The target is the ribbon-helix-helix domain antitoxin component of a toxin-antitoxin system from Bacteroidales.

Target sequence: MSAKITQDNLYMLLPLKIGWLAPWLSEDKGISLTEAIKRIYRSKLYKKLSTESTQYWHLGPVDLYNELKKEF

Starting minibinder sequence: SEEIFRILKDWLEDVKDDPEIDAYNLAQPMLALANILRRRFGEEFLDGIIERFAELWKKAHNGEITDKAEVVRQVRKIIKEFQ

The predicted pose of the binder on its target:
């Protein structure tokens, strides 16, 4: 049976998604990598990304980053 | 490689007292950072750190570790083992 993403197992994908976004945000906004990570975890995008029912977890880096940069 | 360990330690110290980060979510930022550093610096020892942080995060997710202070202690132990 194929693994299905649920609220309980979504967390396993999140470090990779953050790994896509943080370096991009850091370069784009001229902030440190650690500051970029902190901002991502506090963002509205992250709340959606970490919530299975929004389906944001299946979006690619460009779509996710476009949503993220709206908050900055 | 000293830069890598400094970044990991600084982040850990910054987040350990953050009230918005609990035990379950402390390991996730550490794992994300380790992955970013692996891609940026290319150091193979980071594969080992990534594996260890992933194991710790799974334990926190499963409720095997619920104390944030214990997660911090384990992250420090892992970092030291690779220094």

All structures and binding outcomes described here are computed predictions, not measurements.

## Trial 1: Thr66→Ser

Thr66 lies in a binder loop and has no lasting contact with the target. Thr66→Ser appears to have no effect on predicted binding. Serine makes no lasting contact either, so the lost methyl group probably has no part in recognition. The starting design remains the running best.

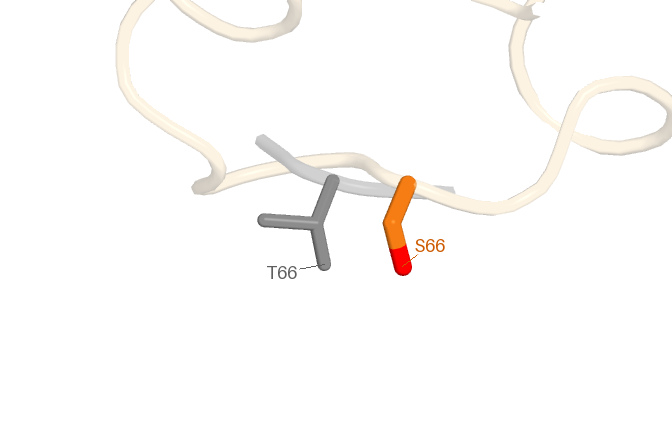
Thr66→Ser, with the old side chain gray and the new one orange; target residues, blue in other close-ups, are too distant to be drawn. These views use one predicted model apiece and draw its polar contacts as dashes; some don't hold up in repeat predictions, and the text doesn't count them.

## Trial 2: Leu33→Trp

Leu33, in the binder's second helix, rests against the target's Leu33 and Ile37. Leu33→Trp seems to diminish predicted affinity and is not kept. The variant cannot be placed reliably on the target, so its contacts are unknown. The rigid indole may be too large for a site that accommodates leucine.

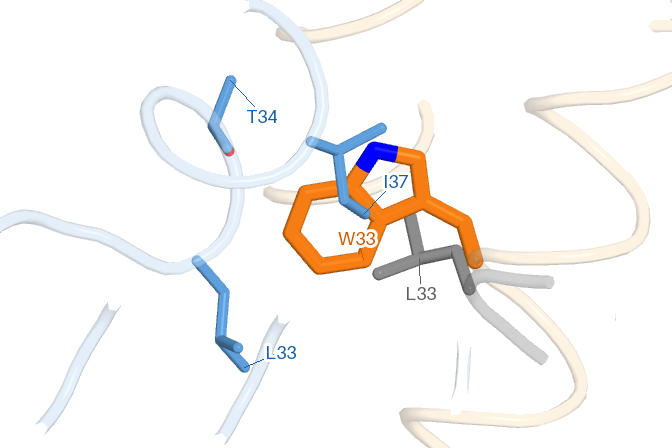
Leu33→Trp beside target Leu33, Thr34 and Ile37.

## Trial 3: Asn25→Tyr

Asn25, also in the binder's second helix, does not consistently touch the target. Once Asn25→Tyr is introduced, the design is predicted to bind neither more tightly nor more weakly. The new ring lies against target Tyr41, but this added contact brings no evident benefit, and asparagine stays.

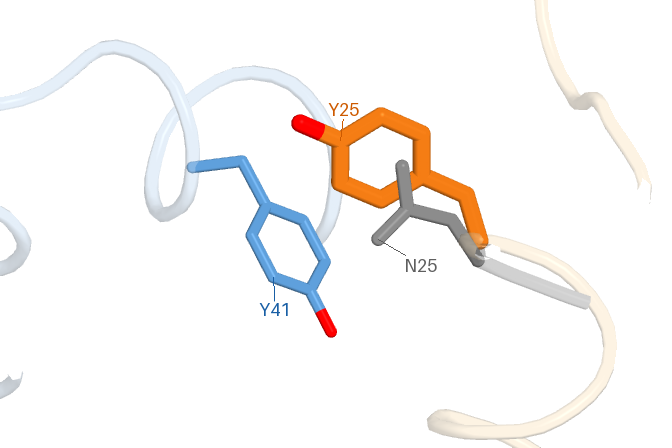
Asn25→Tyr near target Tyr41, with the old binder superimposed on the new pose.

## Trial 4: Asp18→Tyr/Arg39→Phe

The binder's loop residue Asp18 forms a salt bridge with target Arg42. Its Arg39, in the second helix, touches target Gly19 and hydrogen-bonds to that residue's backbone. Asp18→Tyr/Arg39→Phe appears to impair predicted binding, leaving the running best unchanged. No dependable model of the complex emerges. Tyrosine cannot form the salt bridge, nor can a phenylalanine side chain donate the hydrogen bond, so either loss could be responsible.

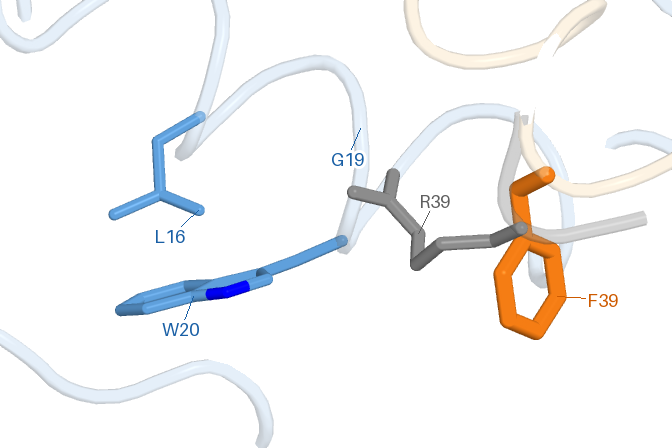
Arg39→Phe beside target Leu16, Gly19 and Trp20.

## Trial 5: Ile36→Glu/Arg39→Asp

Binder Ile36 covers target Gly19, Pro23, Leu33 and Ile37, while binder Arg39, a helical turn away, bonds to the Gly19 backbone. Ile36→Glu/Arg39→Asp seems to diminish computed affinity and is set aside. The bound arrangement is uncertain. A carboxylate would be costly to bury on this nonpolar patch, and aspartate is a poor partner for a backbone carbonyl, but the two effects cannot be separated.

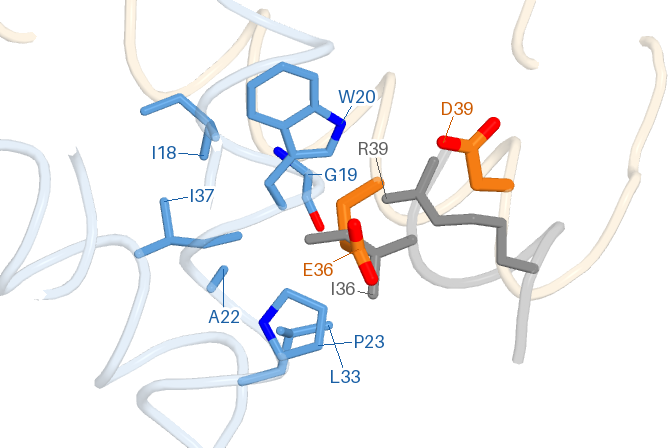
Ile36→Glu/Arg39→Asp with target residues including Gly19, Pro23, Leu33 and Ile37.

## Trial 6: His61→Glu

His61, in the binder's third helix, lies against target Tyr11. Once His61→Glu is introduced, the design is expected to become a weaker binder, so histidine is retained. The model gives no trustworthy position for the variant. A flexible, charged side chain is plausibly a poor substitute for a flat ring beside the tyrosine.

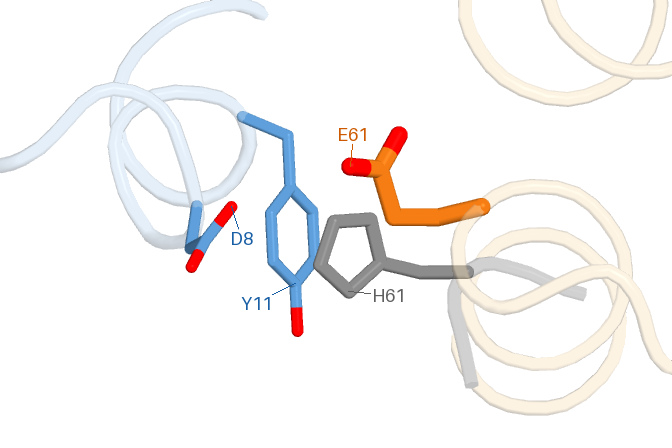
His61→Glu beside target Asp8 and Tyr11.

## Trial 7: Ala32→Thr/Trp57→Tyr

Ala32, in the binder's second helix, touches target Pro15 and Ile18. Trp57, in the third, spreads across target Tyr11, Met12 and Pro15. Ala32→Thr/Trp57→Tyr appears to improve predicted binding greatly, and the pair enters the running best.

Thr32 keeps the contacts of alanine and adds a hydrogen bond to target Tyr41. Tyr57 gives up Met12 but still meets Tyr11 and Pro15, and it hydrogen-bonds to the Tyr11 backbone. Elsewhere, binder Ile36 and Arg39 lose their packing against target Ile37 and Gly19, respectively. Both new side chains combine nonpolar surface with a hydroxyl group, which may give a better fit, although neither can be credited alone.

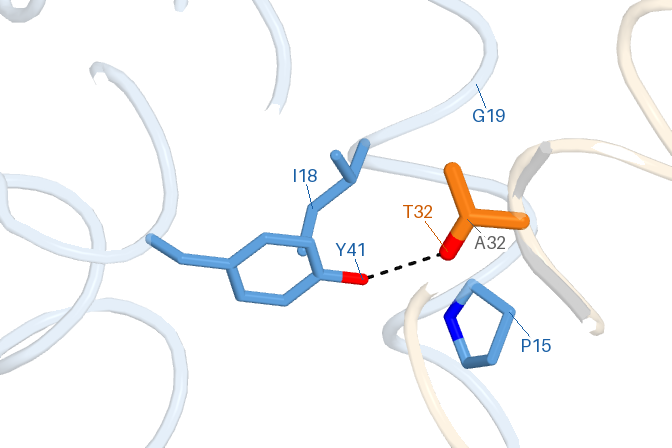
Ala32→Thr among target Pro15, Ile18, Gly19 and Tyr41.

## Trial 8: His61→Met

In the new running best, binder His61 still leans on target Tyr11. His61→Met seems to diminish modelled affinity and is not carried forward. Methionine also touches Tyr11, and the binder even gains a hydrogen bond from Gln28 to target Tyr41 and packing from Arg39 to target Gly19. The contacts therefore do not explain the loss. The shape or polarity of the imidazole ring may matter.

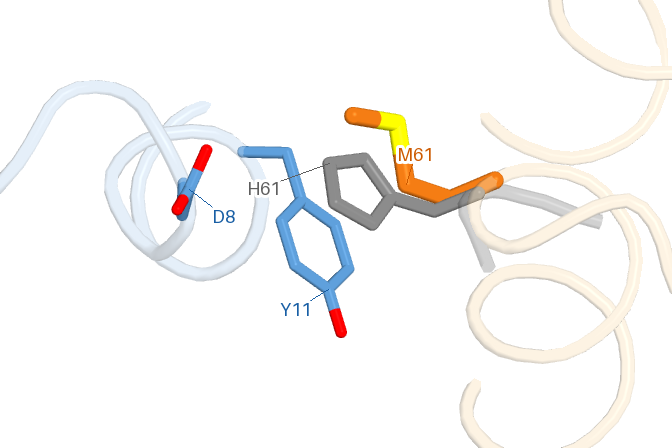
His61→Met beside target Asp8 and Tyr11.

## Trial 9: Tyr57→Phe

Binder Tyr57 sits against target Tyr11 and Pro15 and bonds to the Tyr11 backbone. Once Tyr57→Phe is introduced, predicted binding becomes neither tighter nor weaker. Phenylalanine preserves the packing without the hydrogen bond, which suggests that the ring matters more than its hydroxyl group. The running best keeps tyrosine.

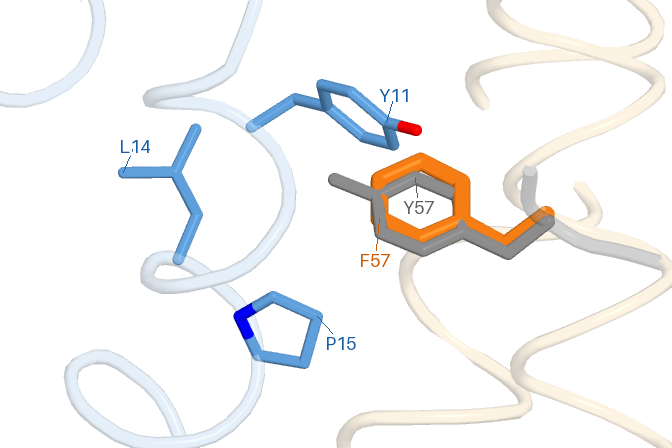
Tyr57→Phe beside target Tyr11, Leu14 and Pro15.

## Trial 10: Pro29→Leu

Pro29, in the binder's second helix, contacts target Tyr41. Pro29→Leu appears to improve computed binding and joins the running best. Leucine reaches target Ile37 as well as Tyr41. Around it, binder Ile21 settles against target Lys38, and binder Thr32 gains contact with Ile37 while losing its hydrogen bond to Tyr41. Fuller coverage of this nonpolar surface is a likely reason for the gain. Leucine also supplies the backbone NH that proline lacks, which may steady the helix.

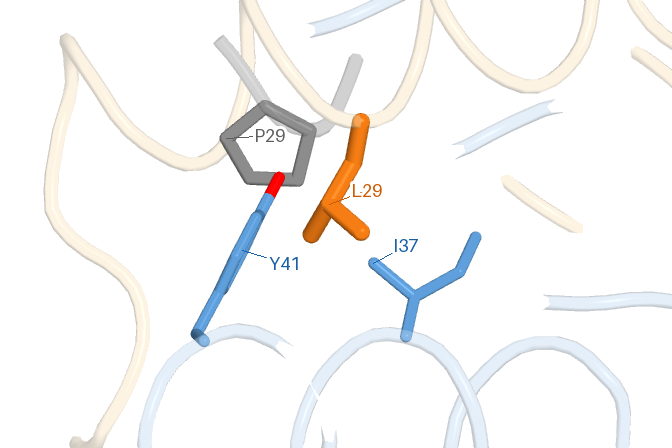
Pro29→Leu beside target Ile37 and Tyr41.

## Trial 11: Leu29→Pro/Leu31→Ala

Binder Leu29 now spans target Ile37 and Tyr41, and Leu31 of the same binder helix rests on target Pro15. Leu29→Pro/Leu31→Ala seems to diminish predicted affinity sharply, so both leucines stay. Proline touches only Tyr41, and the packing gained in the preceding trial disappears. Binder Thr32 recovers its hydrogen bond to Tyr41 and binder Asp14 pairs with target Lys38, evidently without compensating. Ala31 still meets Pro15, but its smaller surface may add to the cost of restoring proline.

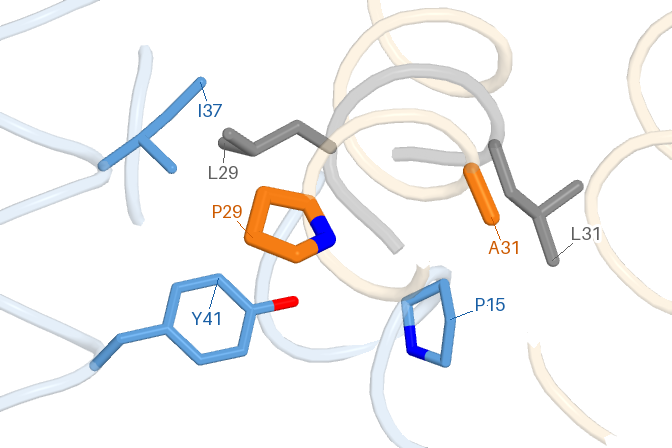
Leu29→Pro/Leu31→Ala with target Pro15, Ile37 and Tyr41.

## Trial 12: Gln28→Lys/Thr32→Phe

Gln28, in the binder's second helix, lies against target Tyr41 and hydrogen-bonds to both it and target Tyr46. Binder Thr32 fits among target Pro15, Ile18 and Ile37. Once Gln28→Lys/Thr32→Phe is introduced, the design is predicted to become a much weaker binder, and the pair is dropped.

Lys28 retains only the bond to Tyr46, while Phe32 contacts target Leu14, Pro15, Ile18 and Tyr46. Some contacts form elsewhere, but binder Asp18 and Ile21 part from target Lys38, and binder Leu29 from target Ile37. The large ring may displace the surrounding interface, though lysine could share the blame.

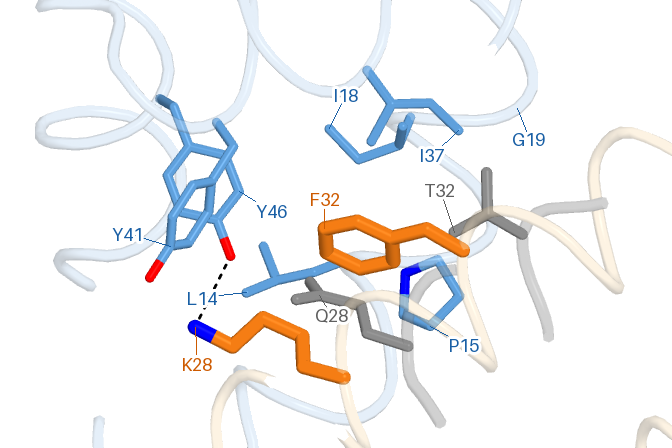
Gln28→Lys/Thr32→Phe with target residues including Leu14, Pro15, Ile18, Tyr41 and Tyr46.

## Trial 13: Asp10→Lys/Gln28→Glu

Asp10, in the binder's first helix, has no regular partner on the target, whereas binder Gln28 engages target Tyr41 and Tyr46. Asp10→Lys/Gln28→Glu appears to have no effect on modelled binding and is not adopted. Lys10 finds no partner either. Glu28 still bonds to Tyr46 and lies against Tyr41, with which it shares a hydrogen bond involving the backbone. Being nearly the same shape as glutamine, glutamate can probably fill much the same role.

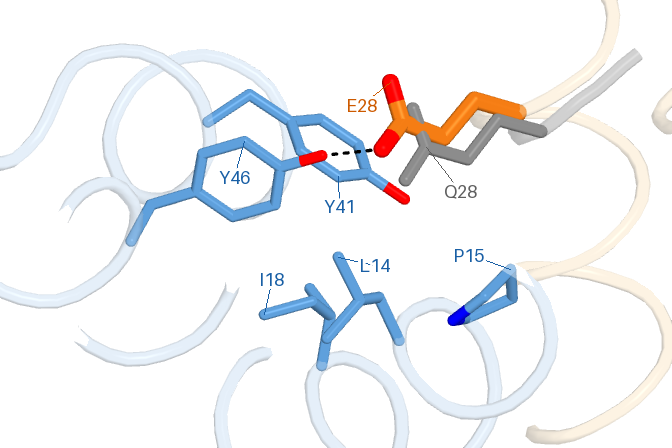
Gln28→Glu with target Leu14, Pro15, Ile18, Tyr41 and Tyr46.

## Trial 14: Asn25→Leu

In the running best, binder Asn25 only grazes target Tyr41. Asn25→Leu seems to leave predicted affinity intact, and asparagine is retained. Leucine makes fuller contact with Tyr41, as tyrosine does in trial 3. Together the two variants suggest that extra nonpolar surface at this position is tolerated but adds little.

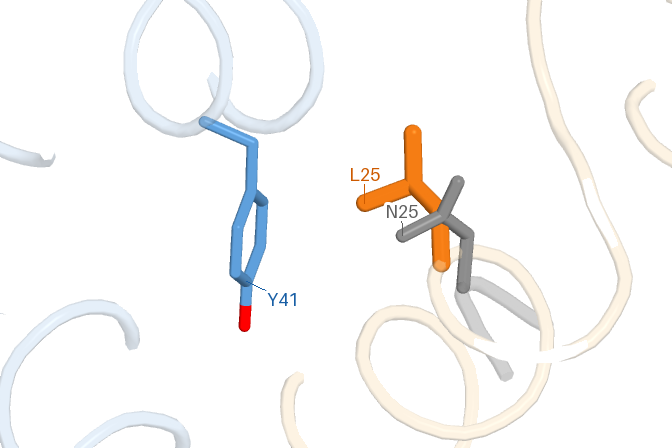
Asn25→Leu beside target Tyr41.

## Trial 15: Tyr57→Phe/His61→Val

Binder Tyr57 and His61 both contact target Tyr11, with Tyr57 also bonding to its backbone and touching target Pro15. Once Tyr57→Phe/His61→Val is introduced, the design is expected to bind far more weakly, and the running best stands. Phe57 keeps the packing but lacks the hydrogen bond, and Val61 still touches Tyr11. Since Tyr57→Phe alone is neutral in an earlier background, the loss of histidine is the likelier cause, in keeping with the glutamate and methionine variants. A joint effect remains possible.

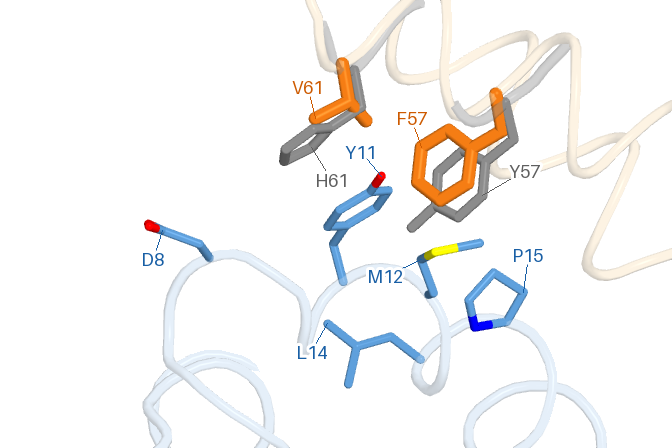
Tyr57→Phe/His61→Val with target Asp8, Tyr11, Met12, Leu14 and Pro15.

## Trial 16: Val15→Ser/Gln28→Val

Val15, in the binder's first helix, just brushes target Thr34, and binder Gln28 bonds to target Tyr41 and Tyr46. Val15→Ser/Gln28→Val appears to impair predicted binding severely and is not kept. The variant has no well-defined place on the target. A valine side chain cannot reproduce the hydrogen bonds of glutamine, and serine might loosen the binder's own nonpolar packing. Either or both could account for the result.

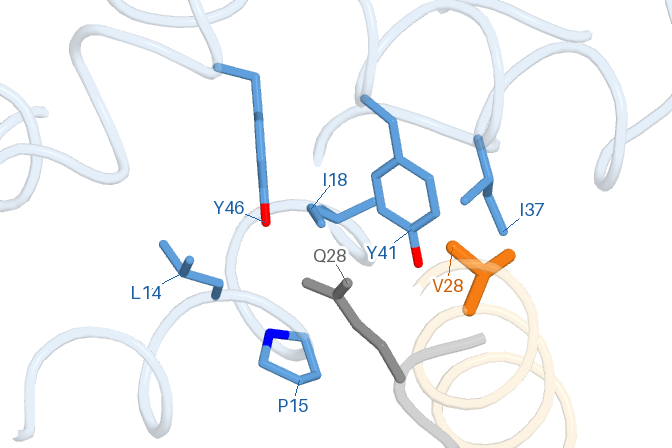
Gln28→Val with target residues including Tyr41 and Tyr46, the variant superimposed on the earlier design's pose.

## Trial 17: Trp11→Ala

Trp11, in the binder's first helix, lies against target Thr34 and Ile37 and hydrogen-bonds to Thr34. Trp11→Ala seems to enhance predicted affinity greatly, and the variant becomes the running best.

Alanine scarcely reaches Thr34, but other parts of the binder engage. Its Asp14 forms a salt bridge with target Lys38, its Ile21 meets target Tyr41, and its Asn25 gains a backbone hydrogen bond with the same tyrosine. The likely inference is that the bulky indole, despite its own contacts, keeps neighboring residues from seating well.

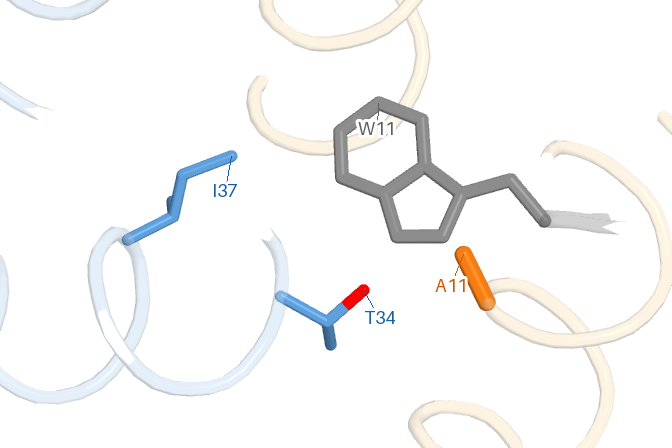
Trp11→Ala beside target Thr34 and Ile37.

## Trial 18: Asn35→Tyr

Asn35, in the binder's second helix, touches target Leu16. Once Asn35→Tyr is introduced, the design is computed to be neither a tighter nor a weaker binder, so asparagine stays. The ring covers target Pro15 as well as Leu16, while binder Gln28 loses its hydrogen bond to target Tyr41. These changes may offset each other, or both may be minor.

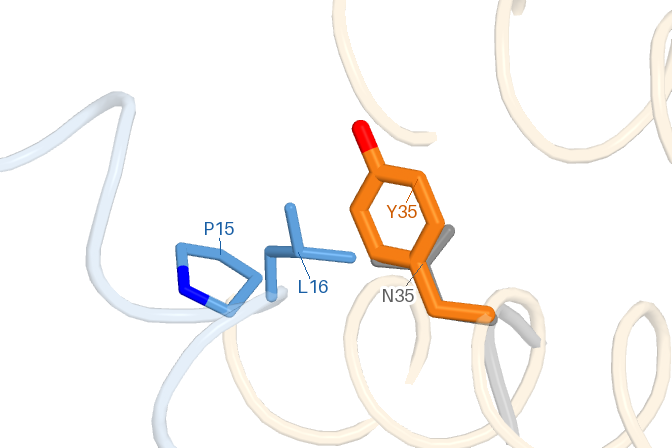
Asn35→Tyr beside target Pro15 and Leu16.

## What the predictions favor

The best design overall is that of trial 17. It carries Trp11→Ala/Pro29→Leu/Ala32→Thr/Trp57→Tyr, has a confidently modelled interface, and is predicted to bind far better than the starting design.

Final sequence: SEEIFRILKDALEDVKDDPEIDAYNLAQLMLTLANILRRRFGEEFLDGIIERFAELYKKAHNGEITDKAEVVRQVRKIIKEFQ

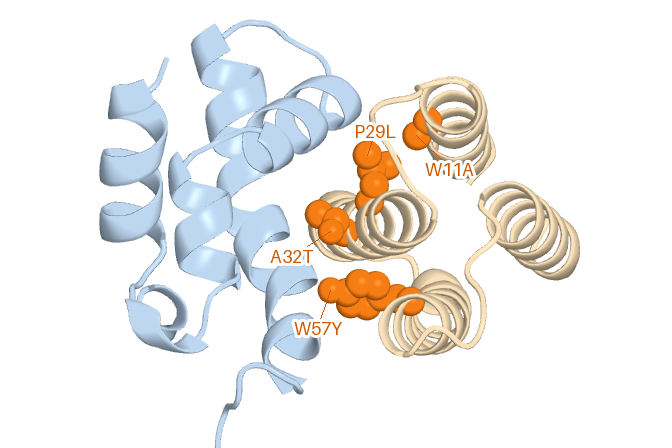
The final complex, with the target pale blue, the binder pale orange and the side chains that differ from the start shown as orange spheres.

The predictions favor a binder whose second helix lays medium-sized side chains along the target's nonpolar surface. Leu29 meets target Ile37 and Tyr41, Leu31 meets target Pro15, and compact Thr32 fits among target Pro15, Ile18 and Ile37. Binder Leu33 and Ile36 cover the patch around target Leu33. Position 28 suits glutamine or glutamate, which can hydrogen-bond at target Tyr41 and Tyr46. In the third helix, the favored partners for target Tyr11 are tyrosine or phenylalanine at 57 and histidine at 61.

In the first helix, a small residue is preferred at position 11. Nearby, binder Asp14, Asp18 and Glu20 complement target Lys38 and Arg42, while binder Arg39 bonds to the backbone of target Gly19, although no trial isolates these polar contacts. Larger side chains at binder positions 25 and 35 add contact without predicted benefit. The predictions argue against tryptophan at 11 or 33, proline at 29 and loss of His61. With less certainty, because the evidence comes from paired replacements, they also disfavor lysine or valine at 28, alanine at 31, phenylalanine at 32, aromatic rings at 18 and 39, and acidic side chains at 36 and 39.